# Reviewing a minibinder against an Acetobacteraceae DUF1993 protein

The binder covers a surface made largely of two loops, flanked by helices and strands, on a DUF1993 domain-containing protein from an Acetobacteraceae bacterium. One loop presents phenylalanines among charged residues, and the other a prominent arginine.

Target sequence: MSMSMYQASVPLFTQLLGGMKGTLAKAKAHAEAKNIEASALLEDRLFPDMFKLSRQVQQATDMACGVARLAGVDVPSLPTAAASFDDMIVRVDAALAFLGGLKAGQIDGSEAKDVTITLRAGPRSFTGQNYLMTWLIPHTTFHITTAYNTLRHRGVEIGKRDFLG

Starting binder, 91 residues: SLEELADDFEAAYDYVAELDEDEENVSDEEILELALDLAVYLLRQQGYTLAQIAEMVSAQTINGKTYTGVNDGDSLTIYDAETGREVYRYR

A model of the two together, with the target as the first chain:
């Protein structure tokens, strides 16, 4: 039996975004308990050429919501405020609400669908299966992992169980 | 090597732009911020002061545009010389 395109996408992203929401909540509590300005964590990076934490969260939510292209619906406009952990959590909740509104019938059968996105380097095309497996899943996971690692590196008390959701 | 990029801000820009050429939603302004952050980090690792870095950035162009570096004690801010808008702040 093969796994459905829906089962390979929405439940996975829902779990991983739920994990990221939890780690952001713990980071908020950590900052409050230690009198750390939220910006000190939200603007932190693992290395100078990498996105700061708040931008990692934005990319993770944008990539997960890219499943819209498999479902034949508009990619959602997510909240843009990025100054606080609450702003990040509001954005993650908006992404989770979008994912929760999708149904298997919208996504199953998209394996051979043509998907074209516009990158800085120009347009790039995928089959629906390749878009999901080689683009959306790796990118979403990368940004969520990087957000986790940025916070863990700064001593927020989170572990793999938090990451997994 | 990354060390060879440190004092050449346009090379740092080009390096970061290549890293992100397969990104969908990354602006030229974000590339600039990342590149300046990388170059400042590398120059600091080489022993340059923030005052020296401010002068170095002010003396170069990046993609034909000029910038002004301002050091005030333990801070460095870089401005677009034409618009006066802040494009980078040392963390």
């Amino acid at each position: 039996m093969s796994m459905s395109m829906y089962q390979a996408s929405v439940p996975l992203f829902t779990q991983l975004l739920g994990g990221m929401k939890g780690t952001l909540a713990k980071a908020k509590a950590h900052a409050e308990a230690k009198n750390i300005e939220a910006s000190a964590l939200l603007e932190d990076r693992l290395f100078p050429d990498m996105f700061k934490l708040s931008r990692q969260v934005q990319q993770a939510t944008d990539m997960a919501c890219g499943v819209a292209r498999l479902a034949g619906v508009d990619v959602p406009s997510l909240p843009t405020a990025a100054a606080s952990f609450d702003d990040m959590i509001v954005r993650v909740d908006a992404a989770l609400a979008f994912l929760g509104g999708l149904k298997a019938g919208q996504i199953d059968g998209s394996e051979a669908k043509d998907v074209t996105i516009t990158l800085r380097a120009g347009p790039r095309s995928f089959t629906g299966q390749n878009y999901l497996m080689t683009w959306l899943i790796p990118h979403t996971t990368f940004h969520i992992t990087t957000a986790y690692n940025t916070l863990r590196h700064r001593g927020v008390e989170i572990g793999k169980r938090d990451f997994l959701g | 090597s990354l060390e060879e990029l440190a004092d050449d801000f346009e090379a740092a820009y080009d390096y970061v732009a290549e890293l992100d050429e397969d990104e969908e939603n990354v602006s030229d302004e974000e590339i600039l911020e990342l590149a300046l952050d990388l170059a400042v980090y590398l120059l600091r690792q080489q022993g340059y002061t923030l005052a020296q870095i401010a002068e170095m950035v002010s003396a170069q162009t990046i993609n034909g545009k000029t910038y002004t570096g301002v050091n005030d004690g333990d801070s460095l801010t870089i401005y677009d010389a034409e618009t006066g808008r802040e494009v980078y702040r040392y963390r």

Every structure and binding outcome here is an in silico prediction, not a measurement.

The binder's third helix lies along the target loop running from Arg45 to Phe51. The binder loop before that helix reaches the target's Leu119, Arg120 and Ala121, as well as its helical Arg55, Gln59 and Arg69.

## Trial 1: p.Asp20Asn

Computationally, the binder carrying p.Asp20Asn compares favorably with the starting design. In the binder's second helix, both Asp20 and Asn20 only graze the target's Phe51 and Arg120. The substitution removes a negative charge, but the contacts do not explain the gain. It is carried forward.

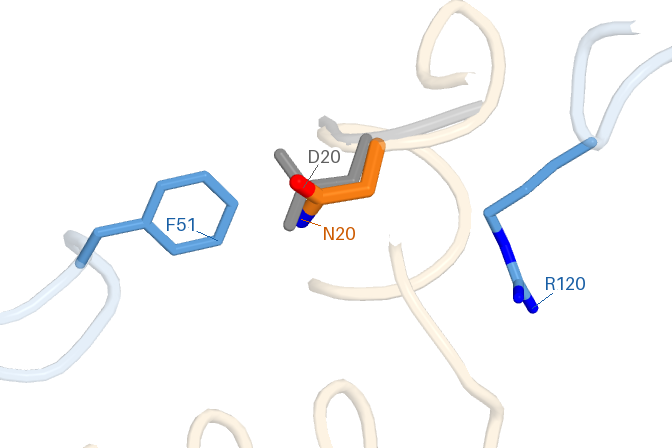
The p.Asp20Asn site, with the old side chain in gray, the new one in orange, and target Phe51 and Arg120 in blue. The close-ups each come from a single predicted structure, whose polar contacts are dashed; a bond that most other predictions lack is treated as absent in the text.

## Trial 2: p.Leu34Met

p.Leu34Met makes predicted binding stronger. In the best design so far, Leu34 of the binder's third helix rests against the target's Asp49 and Phe51. Methionine keeps these contacts and reaches target Met50, as leucine does in the starting design, while binder Glu30 settles against target Arg55. A flexible, unbranched nonpolar chain probably follows this loop more closely. Met34 joins Asn20 in the best design so far.

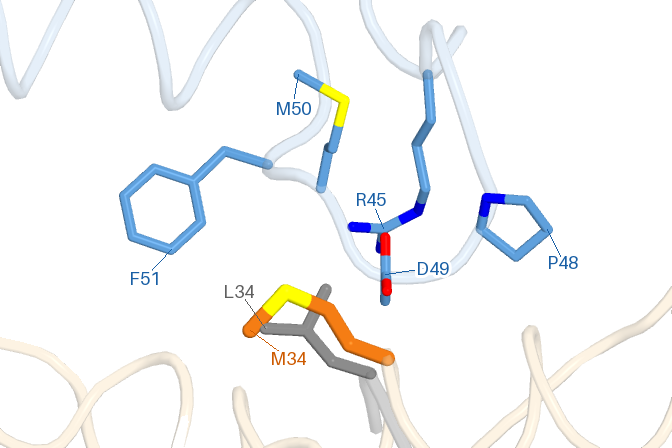
p.Leu34Met beside target Asp49, Met50 and Phe51.

## Trial 3: p.Glu23Pro

Introduced into the best design so far, p.Glu23Pro produces a large loss in predicted binding. Glu23, in the binder loop, hydrogen-bonds to target Gln59 and pairs backbone to backbone with target Arg120. Proline does neither, and binder Glu21 and Val26 also lose their hydrogen bonds to that arginine. Proline's rigid ring and missing amide hydrogen likely disrupt the loop's pairing. Glu23 stays.

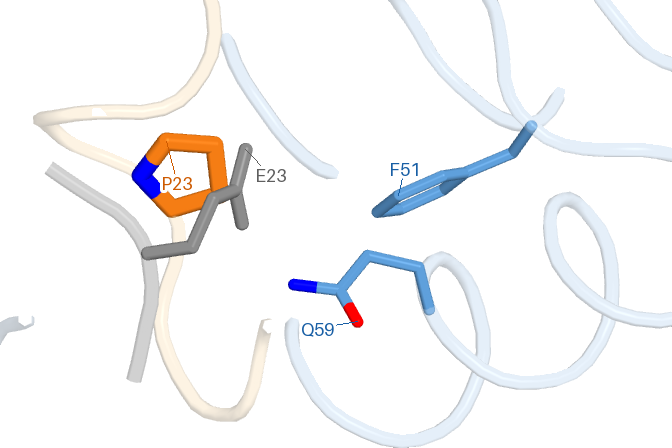
p.Glu23Pro with target Phe51 and Gln59.

## Trial 4: p.Met34Gln

The computed effect of p.Met34Gln on binding is unfavorable. Glutamine touches target Arg45 and hydrogen-bonds to the backbone of target Asp49, but gives up methionine's contacts with Met50 and Phe51. Binder Glu33 also loses its salt bridge to Arg45. The new polar contacts apparently cannot replace the nonpolar fit, and Met34 is retained.

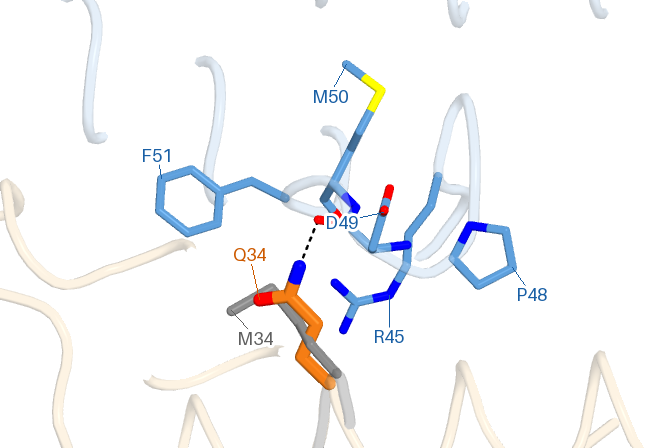
p.Met34Gln with target Arg45, Asp49, Met50 and Phe51.

## Trial 5: p.Asn25Asp

The p.Asn25Asp variant is predicted to be neither stronger nor weaker than the best design so far. Either residue at this binder loop position hydrogen-bonds to target Arg55 through the backbone, which may be why the added charge matters little. Asn25 remains.

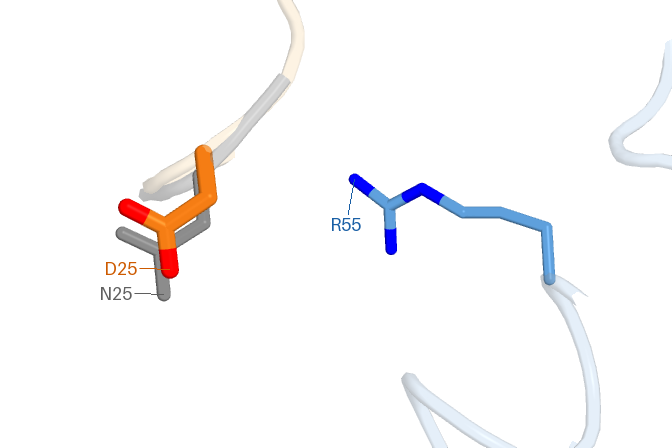
p.Asn25Asp next to target Arg55.

## Trial 6: p.Tyr15Lys

It seems from the prediction that p.Tyr15Lys is unfavorable to binding. Tyr15, in the binder's second helix, just brushes target Asp49, and lysine finds no lasting partner despite its opposite charge. So faint a contact hardly explains the loss, though the ring may help support the binder's own fold. Tyr15 is kept.

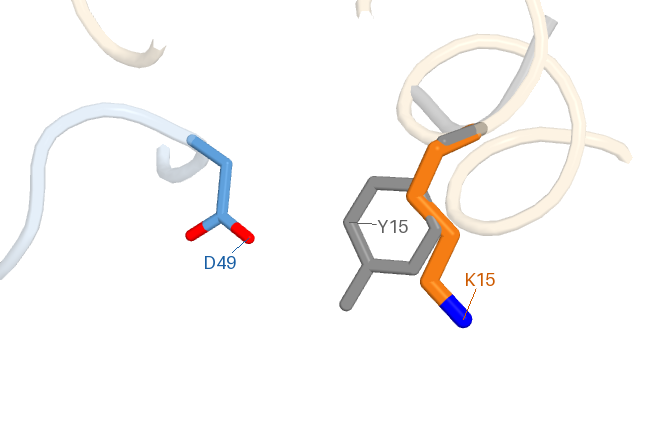
p.Tyr15Lys near target Asp49.

## Trial 7: p.Asp37Asn

Computationally, the binder carrying p.Asp37Asn binds comparably to the best design so far. Asp37, in the binder's third helix, forms a salt bridge with target Arg45 and leans on target Pro48. Asparagine stays against Pro48 and trades the bridge for a hydrogen bond to that proline's backbone. The exchange looks about even, and Asp37 stays.

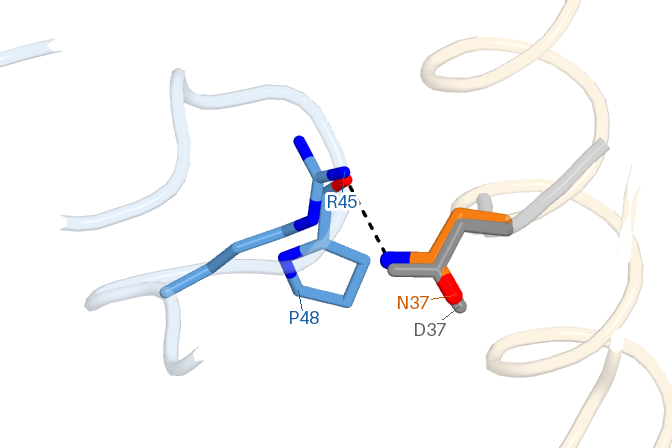
p.Asp37Asn with target Arg45 and Pro48.

## Trial 8: p.Glu4Tyr

p.Glu4Tyr leaves predicted binding essentially unchanged. Neither side chain at this position in the binder's first helix engages the target consistently. Nearby, binder Leu2 slips off target Phe47 at no evident cost. The substitution is not adopted.

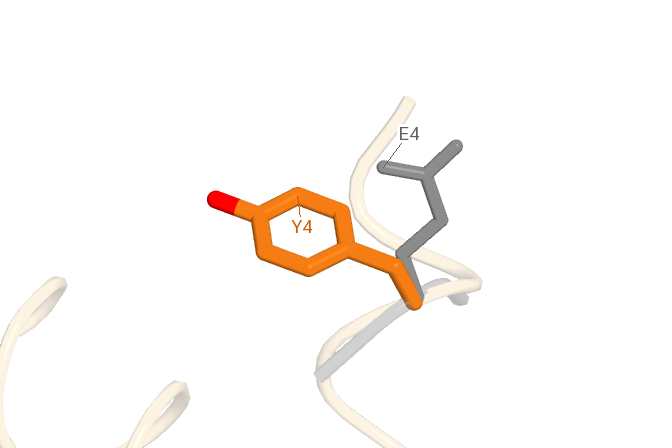
The p.Glu4Tyr site, with no target residue close enough to be drawn.

## Trial 9: p.Met34Arg

Introduced into the best design so far, p.Met34Arg produces a loss in modelled binding. Arginine still lies against target Met50 and Phe51 and hydrogen-bonds to the Asp49 backbone, but it brings a positive charge close to target Arg45. Repulsion may contribute, although the loss with neutral glutamine suggests a broader preference for a nonpolar side chain. Met34 is kept.

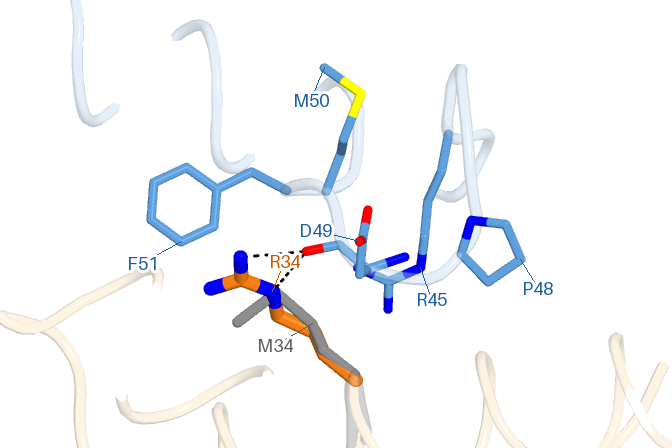
p.Met34Arg with target Arg45, Asp49, Met50 and Phe51.

## Trial 10: p.Leu38Gln

For p.Leu38Gln, the predicted effect on binding is unfavorable. Leu38, a turn beyond Met34 on the binder's third helix, covers the target's Phe47, Pro48 and Asp49. Glutamine touches only Asp49, suggesting that a polar amide is a poor partner for the phenylalanine and proline rings. Leu38 remains.

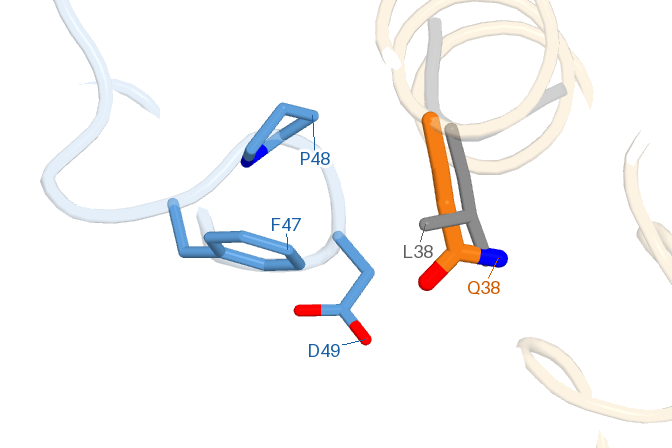
p.Leu38Gln facing target Phe47, Pro48 and Asp49.

## Trial 11: p.Val26Trp

The p.Val26Trp variant is predicted to bind far more weakly than the best design so far. Val26, in the binder loop, sits against target Phe51 and makes a backbone hydrogen bond to target Arg120. Tryptophan keeps only the Phe51 contact. Binder Glu21 loses its backbone pairing with target Arg120 and Ala121, and binder Asp22 shifts from target Leu119 to Trp135. The bulky ring probably pushes the loop out of place. Val26 stays.

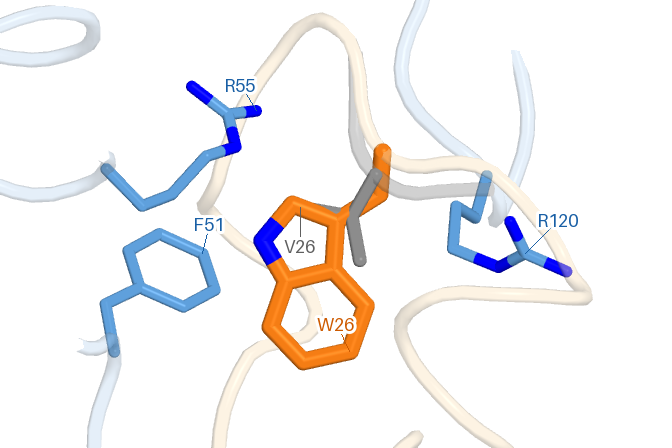
p.Val26Trp among target Phe51, Arg55 and Arg120.

## Trial 12: p.Leu38Glu

In the model, p.Leu38Glu appears strongly unfavorable to binding. Like glutamine, glutamate loses leucine's contacts with target Phe47 and Pro48, and it also places a negative charge beside target Asp49. Repulsion on top of lost nonpolar contact would explain the larger penalty. Leu38 is retained.

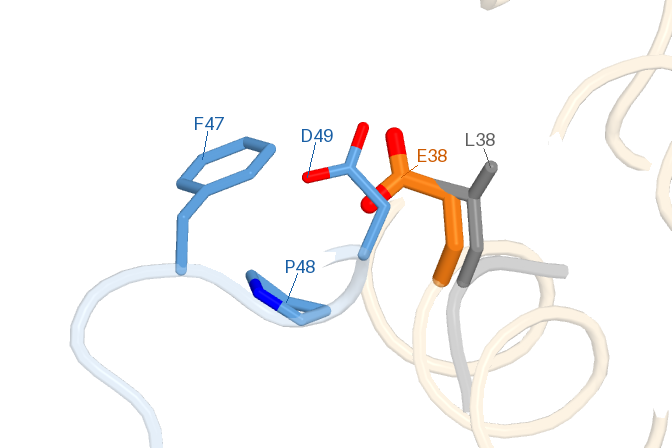
p.Leu38Glu facing target Phe47, Pro48 and Asp49.

## Trial 13: p.Val26Glu

Computationally, the binder carrying p.Val26Glu compares very unfavorably with the best design so far. Glutamate lies against target Arg120 without forming a salt bridge, and both the Phe51 contact and the backbone hydrogen bond disappear. Binder Ile31 also loses touch with Arg120. A longer, charged side chain seems ill suited to valine's niche, and the substitution is dropped.

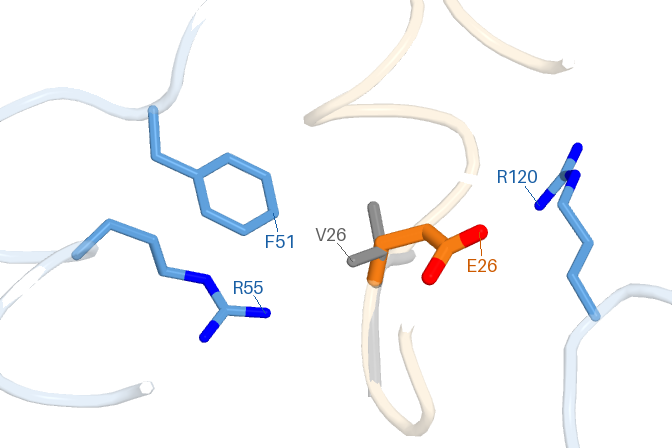
p.Val26Glu among target Phe51, Arg55 and Arg120.

## Trial 14: p.Leu2Ile

p.Leu2Ile makes no appreciable difference to predicted binding. In the binder's first helix, both isomers touch target Phe47, so this contact appears indifferent to where the side chain branches. Leu2 stays.

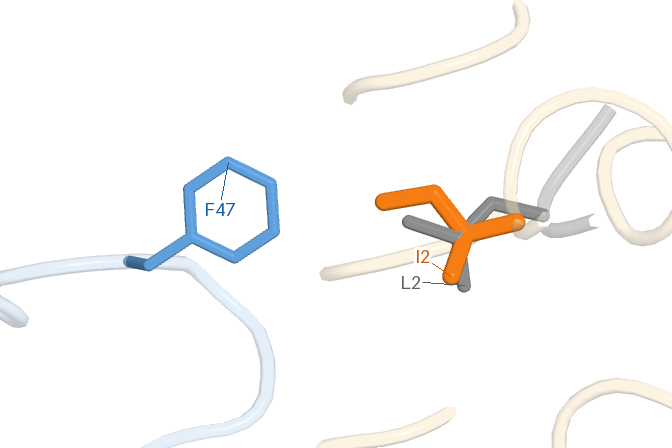
p.Leu2Ile beside target Phe47.

## Trial 15: p.Ser27Gln

Introduced into the best design so far, p.Ser27Gln produces no net change in computed binding. Serine in this binder loop position only skims target Arg120, and the longer glutamine adds no firmer contact. Ser27 remains.

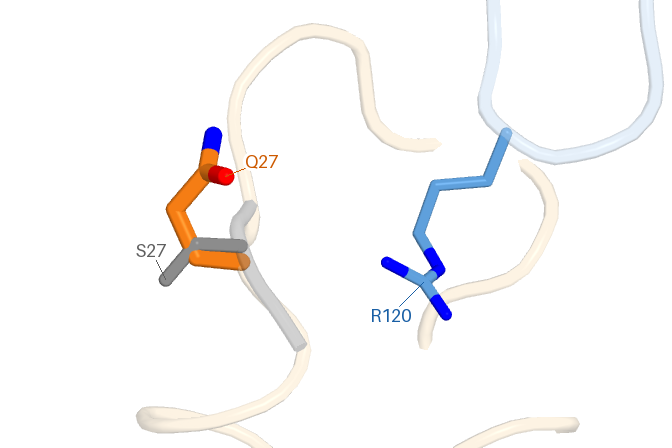
p.Ser27Gln near target Arg120.

## Trial 16: p.Val26Leu

The expected effect of p.Val26Leu on binding is unfavorable. Leucine preserves both the contact with target Phe51 and the backbone hydrogen bond to target Arg120, which may be why it costs less than tryptophan or glutamate. As with those substitutions, binder Glu23 comes against Phe51, hinting that a side chain longer than valine shifts the loop. Val26 is kept.

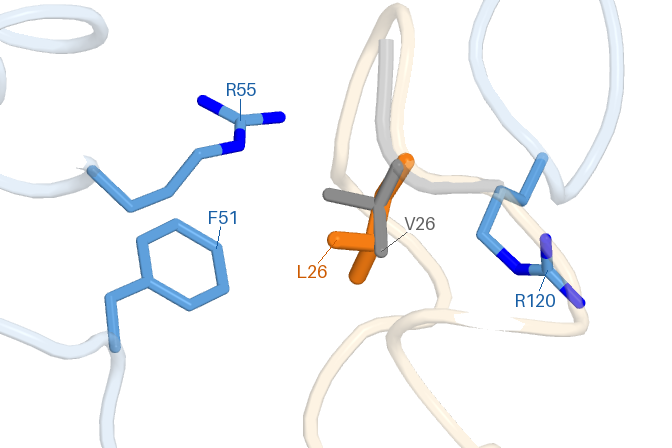
p.Val26Leu among target Phe51, Arg55 and Arg120.

## Trial 17: p.Leu19Lys

The p.Leu19Lys variant is modelled as about equal to the best design so far. Leu19, in the binder's second helix, rests on target Asp49, and lysine turns this contact into a salt bridge. Binder Glu21 meanwhile loses its backbone pairing with target Arg120, and binder Glu30 its close fit against target Arg55, possibly offsetting any benefit. Leu19 stays.

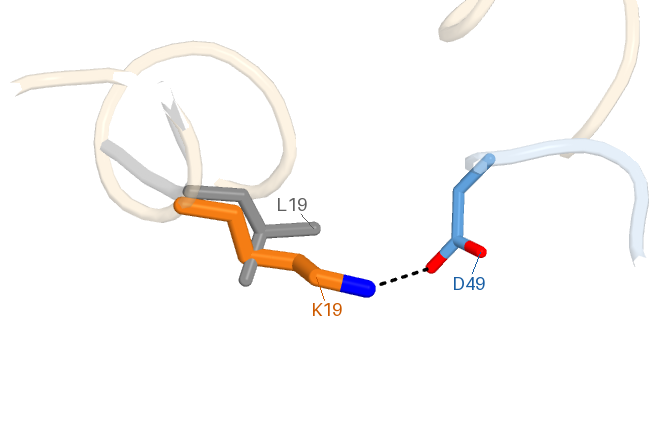
p.Leu19Lys beside target Asp49.

## Trial 18: p.Asp22Gln

The prediction suggests that p.Asp22Gln is inconsequential for binding. Both residues in this binder loop position lie against target Leu119, a contact that should not need a charge. Binder Glu21 again loses its backbone bond to target Arg120 without a clear penalty. Asp22 remains.

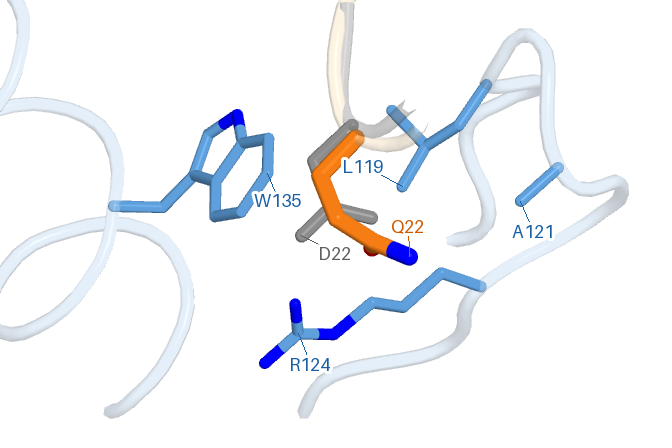
p.Asp22Gln with target Leu119, Ala121, Arg124 and Trp135.

## The design with p.Asp20Asn and p.Leu34Met

The best design overall carries p.Asp20Asn and p.Leu34Met. It is predicted to bind far better than the starting design, through an interface modelled with confidence.

Final sequence: SLEELADDFEAAYDYVAELNEDEENVSDEEILEMALDLAVYLLRQQGYTLAQIAEMVSAQTINGKTYTGVNDGDSLTIYDAETGREVYRYR

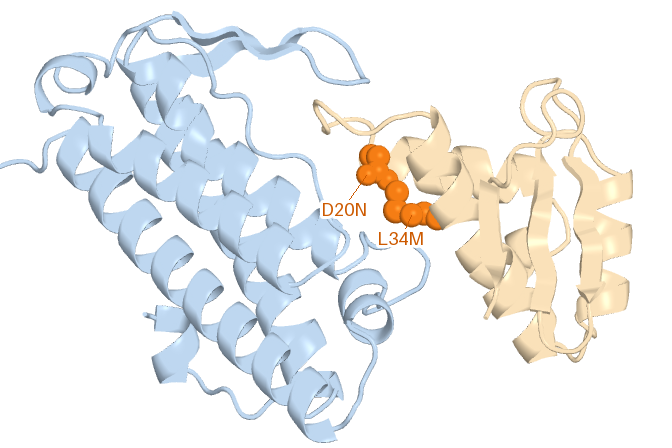
The final complex, with the target in pale blue, the binder in pale orange, and the p.Asp20Asn and p.Leu34Met side chains as orange spheres.

## What this target wants from a binder

The predictions favor nonpolar side chains along the target loop from Phe47 to Phe51. Methionine does best of those tried at binder position 34, against target Asp49, Met50 and Phe51, and leucine at 38, over Phe47 and Pro48. Binder Tyr41 covers the same rings but is untested.

In the binder loop, they favor compact valine at 26, against target Phe51, and a backbone able to pair with target Arg120 and Ala121, with Glu23 also reaching target Gln59. Asn20 and Tyr15 are preferred for reasons the contacts leave open.

Salt bridges join binder Glu24, Asp28, Glu30 and Glu33 to target Arg69, Arg120, Arg55 and Arg45 respectively, though no trial substitutes these residues. Binder positions 2, 4, 19, 22, 25, 27 and 37 tolerate the substitution tried at each, and neither losing the salt bridge at 37 nor gaining one at 19 shifts predicted binding.

The models argue against proline at binder position 23, larger or charged residues at 26, and polar residues at 34 or 38, especially an acid at 38 beside the target's Asp49.